# Nanobody substitutions against an Acetobacter gp16 family protein

A tryptophan set in a helix, with arginines and leucines nearby, is the landmark of this site on a gp16 family protein from Acetobacter. The binder is a nanobody, numbered sequentially along its chain rather than by an antibody scheme. All structures and outcomes here are computed, so they are plausible estimates, not measurements.

Target: MTKRPRLLSGSQCNPHRRALIAKIHVARKEMNMETEDYRSLVERISGKASCADCSIGQLEDVLAEMKRLGFVAKPAVRKTPARPVVRKVYALWNAMGPLLRSEGSQEALRAFVERQAGVSAPEFLDDAQAYQVIEALKRWRDRLGVEAEG

Starting nanobody: QVQLQESGGGLVQPGGSLRLSCAASGLTSNIYSMGWFRQAPGKEREFVAMIDTFDGSTDYADSVKGRFTISRDNGKNTVYLQMDSLKPEDTAVYYCAAGLIDTKETYKASPYDSWGQGTQVTVSS

Predicted starting complex, target first:
């Protein structure tokens, strides 16, 4: 039986509240979020300077925002992108790297993504943008591996 | 889809000059490189010059270095080929080409996705 969270449980240890705080801290580490960026996110979403001052509802809102930014809750700390579509973008780019004028640099990938979708890194592509980028990269792959007839 | 239109070809005497233009239209935001190729009768199409649309770097065939200059109008999708000190061996149909991929092999024709119809340059006394 799951207990209902209380809005006034900030001073009492609640297992659900503690689990939410732990997930938020794991998300911060996996996203390589700097302290300043983390504090800004918490304040923007909750109006509080720290998760310690947040209600359970505010903590859920903070975690939901982190999930929107690409966090996938996992039991182990990872440096890899969380979303499969983002991993596909990197895989396609890196596979073509030796044939590109950019040598497959990550800076050139970010420039391509920004030109195509207006975001600063593949991690920030929404699903529709990611599929469009993937299709563009597949066209590059096919072109680089196939000489035009005629 | 990218469409290319050349202009500026003609008849000129040896030692003369000519300026070719190539205007690109359509999905021009996807262009990584623009270049010029030429084809003399009975010969294969050969690389002349290219310009990278991101960093503006250029490359030239050895046979035209120092005589030809490729440039780009940043306010338009137009590329120019200034041809100075023209020789009879420069006589050919000149084709504009646009590449939509970030490839190392910009000196070959095969990576270029779009081509103009060509403009005739004839160098003859």
């Amino acid at each position: 039986m799951t207990k209902r969270p209380r809005l006034l449980s900030g001073s009492q240890c609640n297992p659900h509240r503690r689990a939410l705080i732990a997930k938020i801290h794991v998300a911060r580490k996996e996203m390589n979020m700097e302290t300043e960026d983390y504090r800004s996110l918490v304040e923007r979403i909750s109006g509080k300077a720290s998760c310690a001052d947040c209600s359970i509802g505010q903590l859920e809102d903070v975690l939901a925002e982190m999930k929107r930014l690409g966090f996938v809750a996992k039991p182990a700390v990872r440096k890899t992108p969380a979303r499969p579509v983002v991993r596909k973008v990197y895989a396609l780019w890196n596979a073509m790297g030796p044939l590109l004028r950019s040598e497959g640099s990550q800076e050139a990938l970010r420039a391509f993504v920004e030109r195509q979708a207006g975001v600063s890194a593949p991690e920030f592509l929404d699903d529709a943008q990611a599929y469009q980028v993937i299709e563009a990269l597949k066209r590059w792959r096919d072109r680089l591996g196939v000489e035009a007839e005629g | 889809q990218v469409q290319l239109q050349e202009s500026g070809g003609g008849l000129v005497q040896p030692g003369g000059s000519l300026r070719l233009s190539c205007a690109a239209s359509g999905l021009t935001s996807n262009i990584y490189s623009m270049g010029w190729f030429r084809q003399a009768p009975g010969k294969e199409r050969e690389f002349v010059a290219m310009i990278d649309t991101f960093d503006g770097s250029t490359d030239y065939a050895d046979s035209v270095k120092g005589r030809f200059t490729i440039s780009r109008d940043n306010g338009k999708n137009t590329v120019y080929l200034q041809m100075d000190s023209l020789k009879p061996e420069d006589t050919a149909v000149y084709y504009c080409a646009a590449g939509l991929i970030d490839t190392k092999e910009t000196y070959k024709a095969s990576p270029y996705d779009s081509w103009g119809q060509g403009t005739q340059v004839t160098v003859s006394s």

At the outset, binder CDR3 runs along target P98 to E103 and meets W140, R143 and L144. CDR1 reaches target R115, Q116 and W140, and CDR2 reaches R101 and R115. Each trial modifies the current lead, initially this starting design, and is compared with it.

## Trial 1: E105F

Binder E105, in CDR3, has no steady contact with the target. With phenylalanine there, predicted binding is weaker. The variant has no reliable pose, so contacts cannot explain the result.

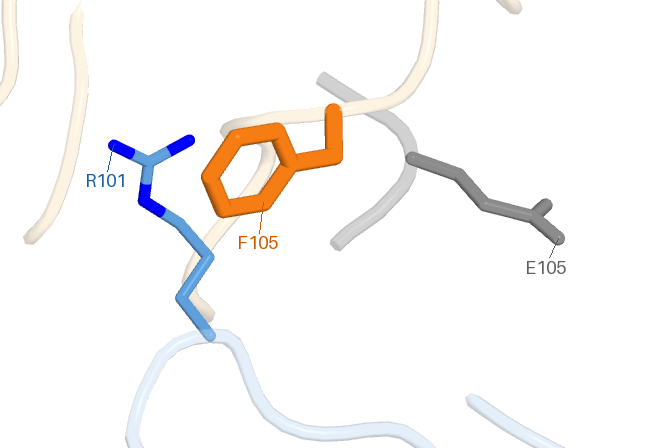
E105F laid onto the earlier pose near target R101, with old side chains gray, new ones orange and target residues blue throughout the close-ups. Dashes in these pictures mark polar contacts in a single prediction; the description keeps to bonds found in a majority of the models.

## Trial 2: Y32R/S110N

Binder Y32, in CDR1, rests against target W140, and S110, in CDR3, makes a backbone hydrogen bond to target R143. Predicted binding is weaker for the pair, and its placement is uncertain. Another positive charge may suit this arginine-rich site poorly, but neither substitution is isolated.

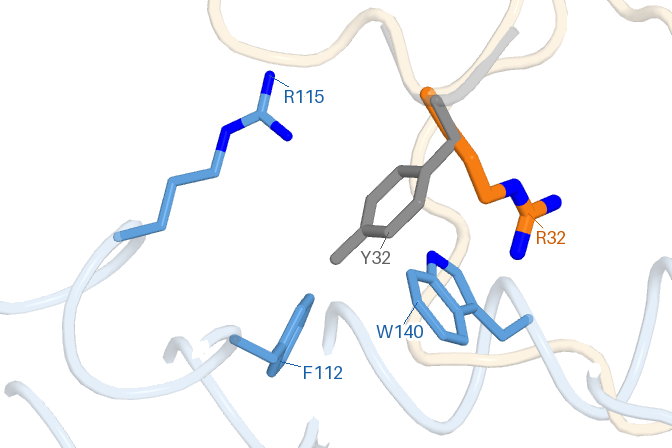
Y32R laid onto the earlier pose near target F112, R115 and W140.

## Trial 3: Y112W

Binder Y112, in CDR3, only grazes target R143. Tryptophan gives weaker predicted binding. No trustworthy pose emerges to show why.

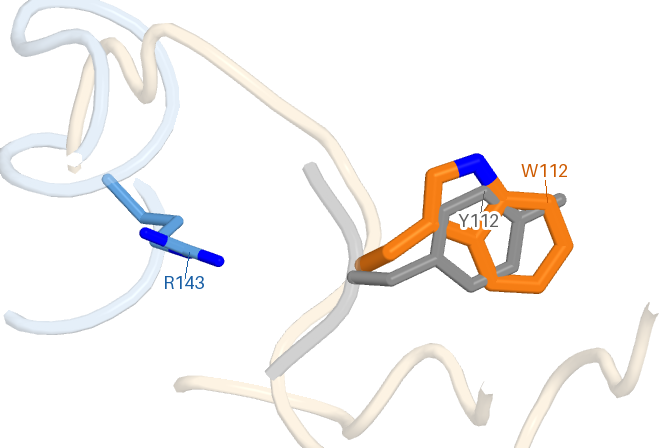
Y112W laid onto the earlier pose beside target R143.

## Trial 4: L100P/I101V

In CDR3, binder L100 hydrogen-bonds through its backbone to target W140, and I101 lies against W140, R143 and L144. Predicted binding comes out weaker, without a dependable pose. Proline restricts the backbone and valine offers less nonpolar surface, so either could be responsible.

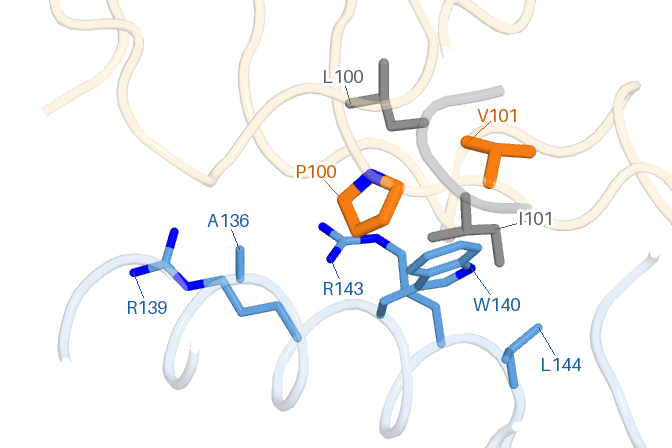
L100P/I101V near target W140, R143 and L144.

## Trial 5: T103F/Y112F

Binder T103, in CDR3, brushes target L99, R101 and L144, while Y112 brushes R143. With both replaced, predicted binding is weaker. The complex is too uncertain to interpret, and the starting design remains the current lead.

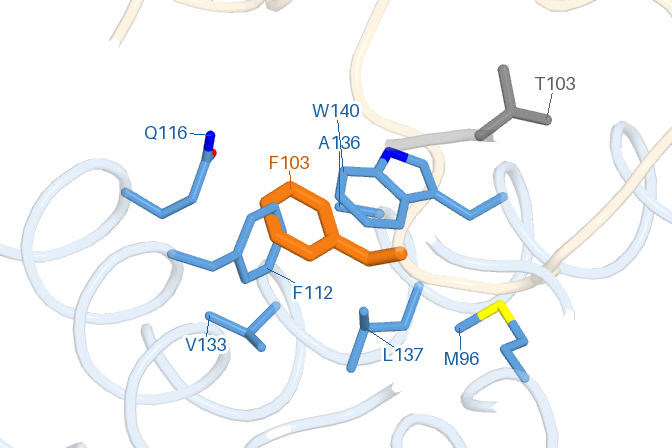
T103F laid onto the earlier pose near target M96, F112 and W140.

## Trial 6: P111F

Binder P111, in CDR3, makes only glancing contact with target R143. Phenylalanine makes predicted binding far stronger, and this variant becomes the current lead.

The new ring lies against target R143 and L144, probably covering the leucine and the nonpolar stem of the arginine better than proline can. The interface also shifts elsewhere: binder Y32 gains packing and a hydrogen bond with target R115, F54 stops packing there, and binder L100 loses its bond to W140.

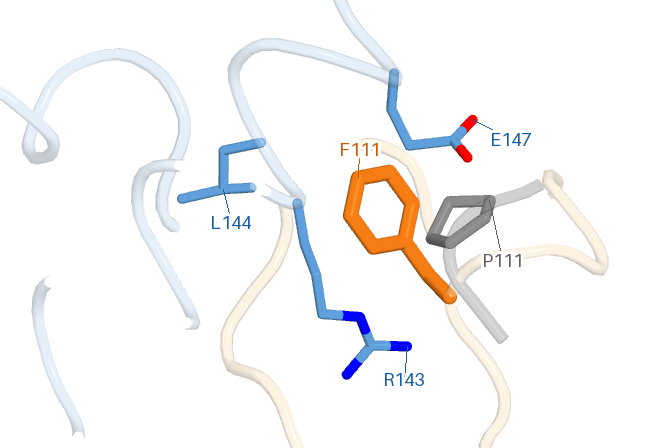
P111F beside target R143, L144 and E147.

## Trial 7: F54S/E105F

Binder F54, in CDR2, now just skims target E107, and E105 has no lasting partner. Together the substitutions give stronger predicted binding, and both join P111F in the current lead.

S54 makes no steady contact, while F105 settles against target L99 and L144, and binder K104 adds packing with target R101. An aromatic ring bridging the leucines is a plausible benefit, though this trial cannot divide the credit. E105F alone fared worse in the starting design, so its effect may depend on F111 or S54.

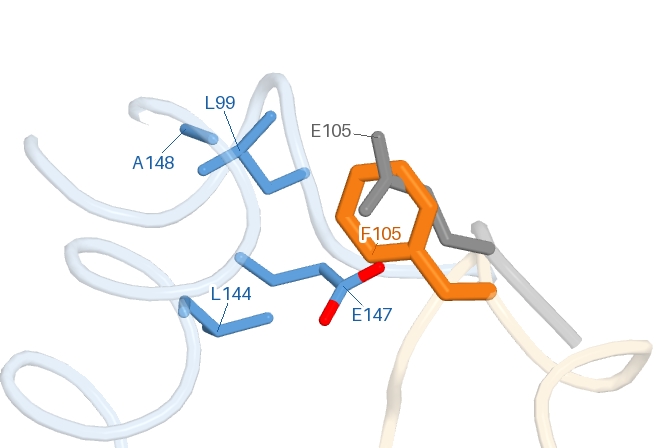
E105F near target L99, L144, E147 and A148.

## Trial 8: Y32D

Binder Y32 hydrogen-bonds to target R115 and leans on W140. Predicted binding is far weaker with aspartate. D32 forms salt bridges with target R101 and R115 but leaves W140, suggesting that charge pairing cannot replace the aromatic contact.

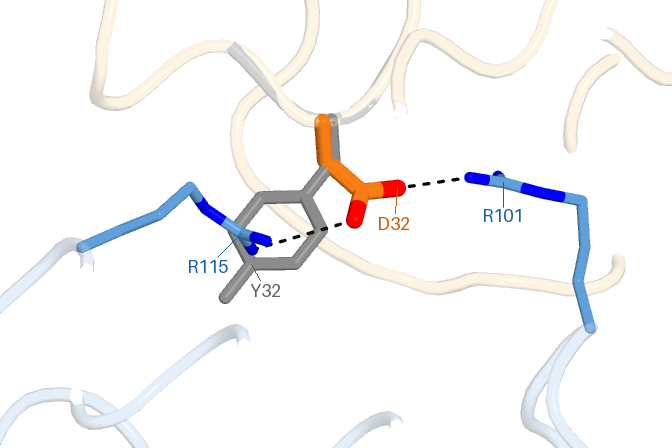
Y32D near target R101 and R115, with the old binder laid onto the new pose.

## Trial 9: F111W/D113G

Binder F111 covers target R143 and L144, and D113, also in CDR3, forms a salt bridge with R143. The combination has weaker predicted binding.

W111 keeps both partners and adds packing and a hydrogen bond with target E147. However, G113 loses the salt bridge, and binder I101 leaves L144. The lost charge pair or the bulkier ring could each be the cost.

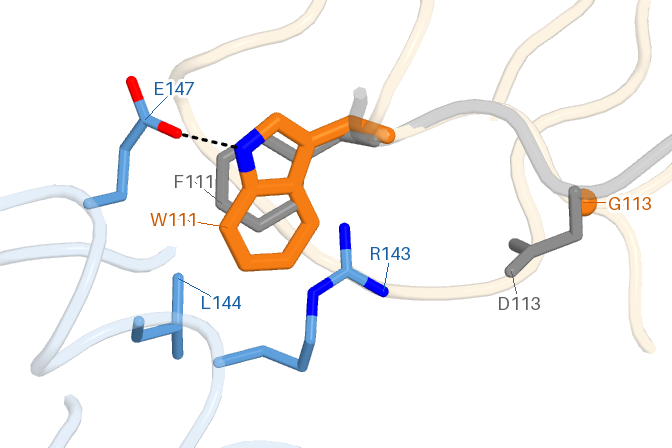
F111W/D113G near target R143, L144 and E147.

## Trial 10: F111H

Here only binder F111, the ring against target R143 and L144, changes. Predicted binding is weaker with histidine. H111 rests on target E147 instead, probably because a smaller, more polar ring is a poorer match for the nonpolar patch.

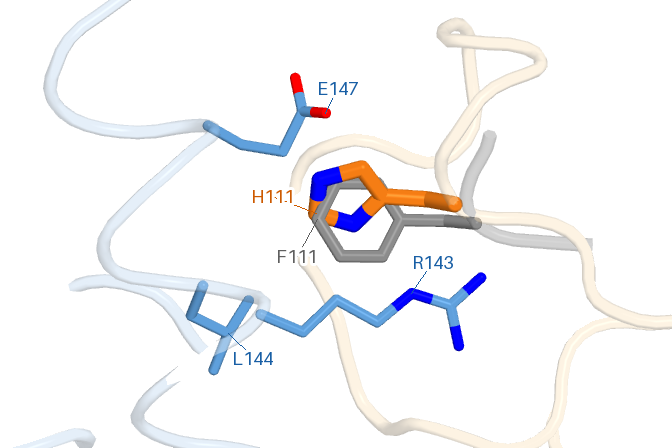
F111H beside target R143, L144 and E147.

## Trial 11: K108R

Binder K108, in CDR3, holds no steady contact with the target. Predicted binding is about the same with arginine, which also finds no partner. The charge is conserved and the position seems peripheral, and the current lead stays.

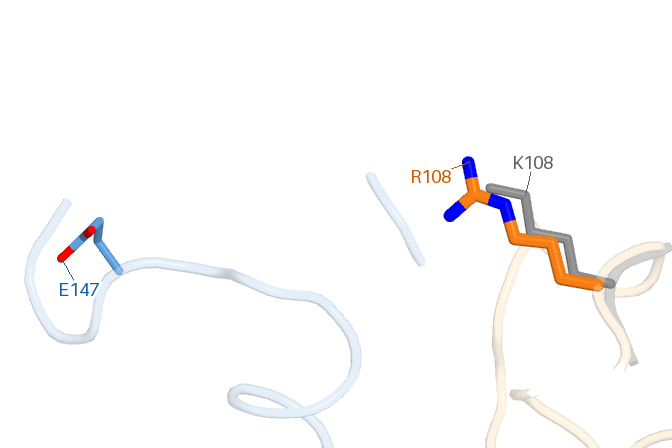
K108R near target E147.

## Trial 12: S57W

Binder S57, in CDR2, hydrogen-bonds to target R101. Tryptophan leaves predicted binding essentially unchanged and is not carried forward. W57 packs against target R101 and binder D55 gains a salt bridge to it, while the serine's bond and K104's packing there disappear. These exchanges appear to cancel.

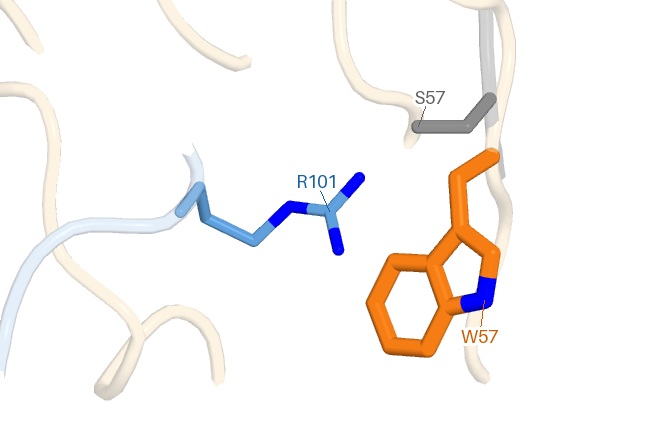
S57W beside target R101.

## Trial 13: K104M

Binder K104, in CDR3, lies along target P98, L99, L100 and R101. It hydrogen-bonds to the backbones of P98 and L99 and forms a salt bridge with E103. Weaker predicted binding follows the change to methionine.

M104 retains only the packing and backbone bond with target L99. It has similar reach but no charged tip, which likely anchors lysine to this loop.

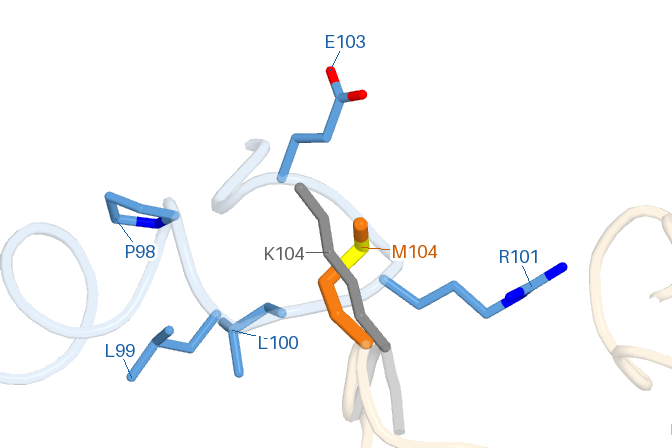
K104M along target P98 to R101 and E103.

## Trial 14: S29R

Binder S29, in CDR1, scarcely reaches target R115. Predicted binding hardly changes with arginine, so the current lead stands. R29 hydrogen-bonds to the backbone of target R115 and binder S110 bonds to target E147, while K104 stops packing against R101. Added hydrogen bonds may be worth little where water competes for them.

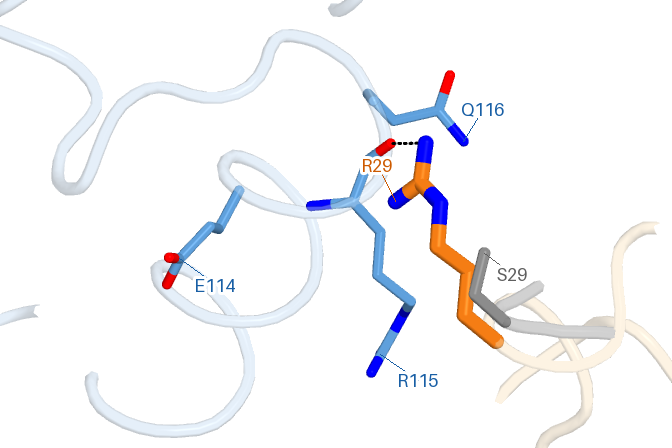
S29R near target E114, R115 and Q116.

## Trial 15: D102M/F111V

Binder D102, in CDR3, nestles against target L100, R101 and W140, with hydrogen bonds to R101 and S102. F111 sits on R143 and L144. For this pair, predicted binding is far weaker.

M102 keeps only packing and a backbone bond with target R101. V111 bonds to R143 through its backbone and rests on E147, and binder F105 loses L144. Both the polar network and the nonpolar cover are diminished, so either substitution may contribute.

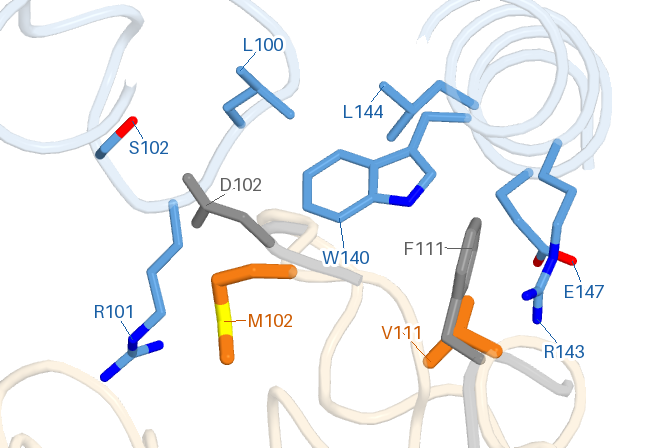
D102M/F111V near target L100 to S102, W140, R143 and L144.

## Trial 16: M50E/F111R

Binder M50, in CDR2, lightly touches target R101, while F111 lies against R143 and L144. The result is far weaker predicted binding.

E50 gains a salt bridge with target R101. R111 bonds to the backbone of R143 and contacts L144 and E147, but binder F105 leaves L144 and D102 loses its bond to the R101 backbone. The new charges may disturb both contact regions, though their effects are not separated.

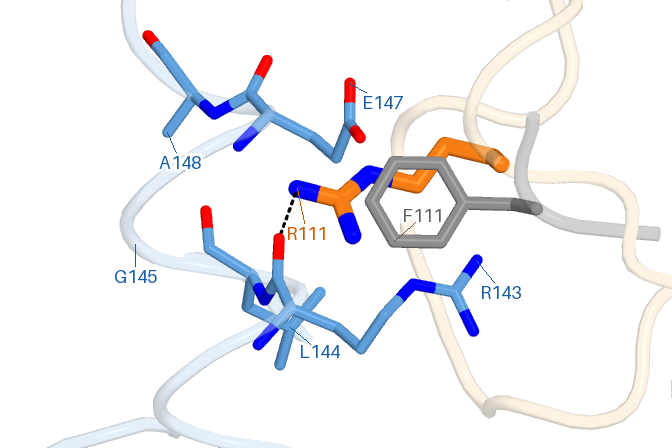
F111R near target R143, L144 and E147.

## Trial 17: Y32N

Binder Y32 links target R115 and W140. With asparagine, predicted binding is far weaker. N32 still hydrogen-bonds to R115 but no longer meets W140. Since aspartate loses the same packing, the tyrosine ring probably matters more than the polar bond.

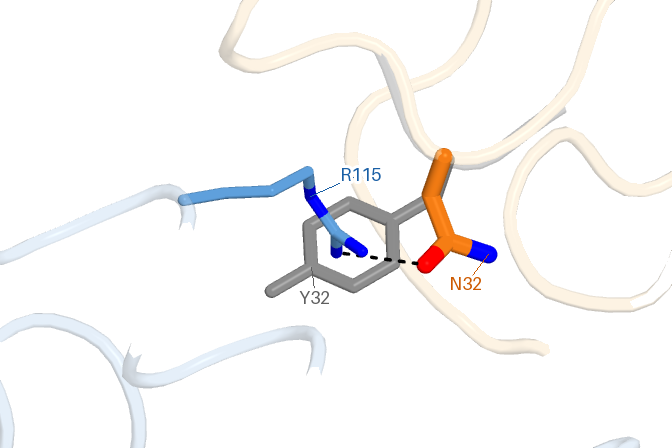
Y32N near target R115, with the old binder laid onto the new pose.

## Trial 18: F105L

Binder F105 spans target L99 and L144. Leucine yields weaker predicted binding. L105 has no steady contact, and binder K104 stops packing against target P98. Nonpolar character alone seems insufficient without the ring's reach, which supports a role for F105 in trial 7.

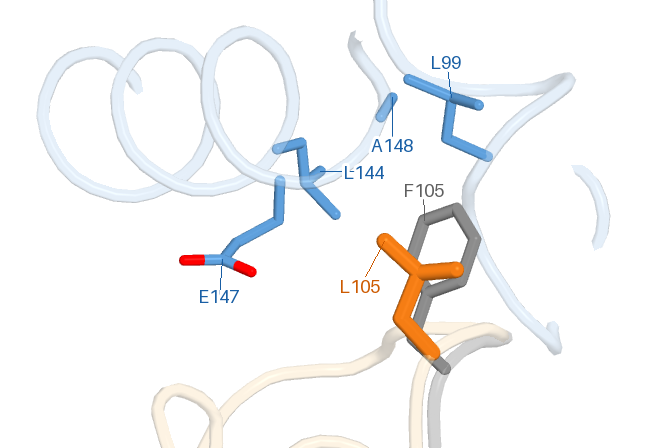
F105L near target L99, L144, E147 and A148.

## The best design and what the target favors

The best design is F54S/E105F/P111F, from trial 7. Its predicted binding is far stronger than that of the start, and its modelled interface is confident.

Final nanobody: QVQLQESGGGLVQPGGSLRLSCAASGLTSNIYSMGWFRQAPGKEREFVAMIDTSDGSTDYADSVKGRFTISRDNGKNTVYLQMDSLKPEDTAVYYCAAGLIDTKFTYKASFYDSWGQGTQVTVSS

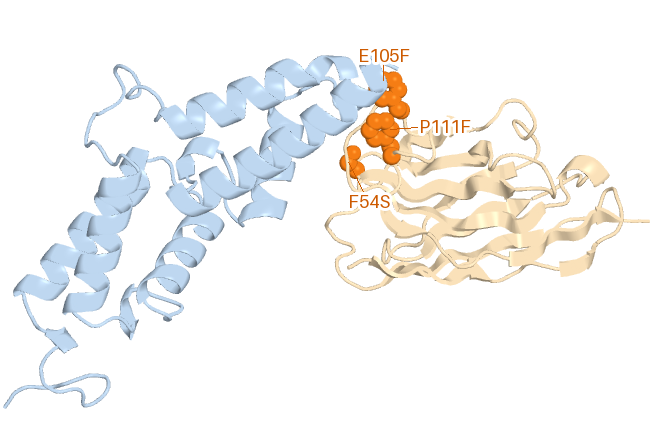
The final complex, with the target pale blue, the binder pale orange and side chains that differ from the start shown as orange spheres.

The predictions favor aromatic cover over the target's nonpolar surfaces: binder F111 on R143 and L144, F105 across L99 and L144, and Y32 on W140. Binder I101 adds nonpolar packing against W140, R143 and L144.

They also favor lysine at binder position 104, reaching target E103 and the P98 backbone. Binder D102 bonds to the target R101–S102 loop, and D52 and D113 pair with target R101 and R143, although none of these aspartates is tested alone. Binder positions 29, 57 and 108 tolerate the substitutions tried, without gain.

The changes to avoid, by these predictions, are smaller or more polar residues in place of the aromatic rings and removal of the charge at binder 104. New salt bridges and hydrogen bonds do not make up for lost packing in any of these trials.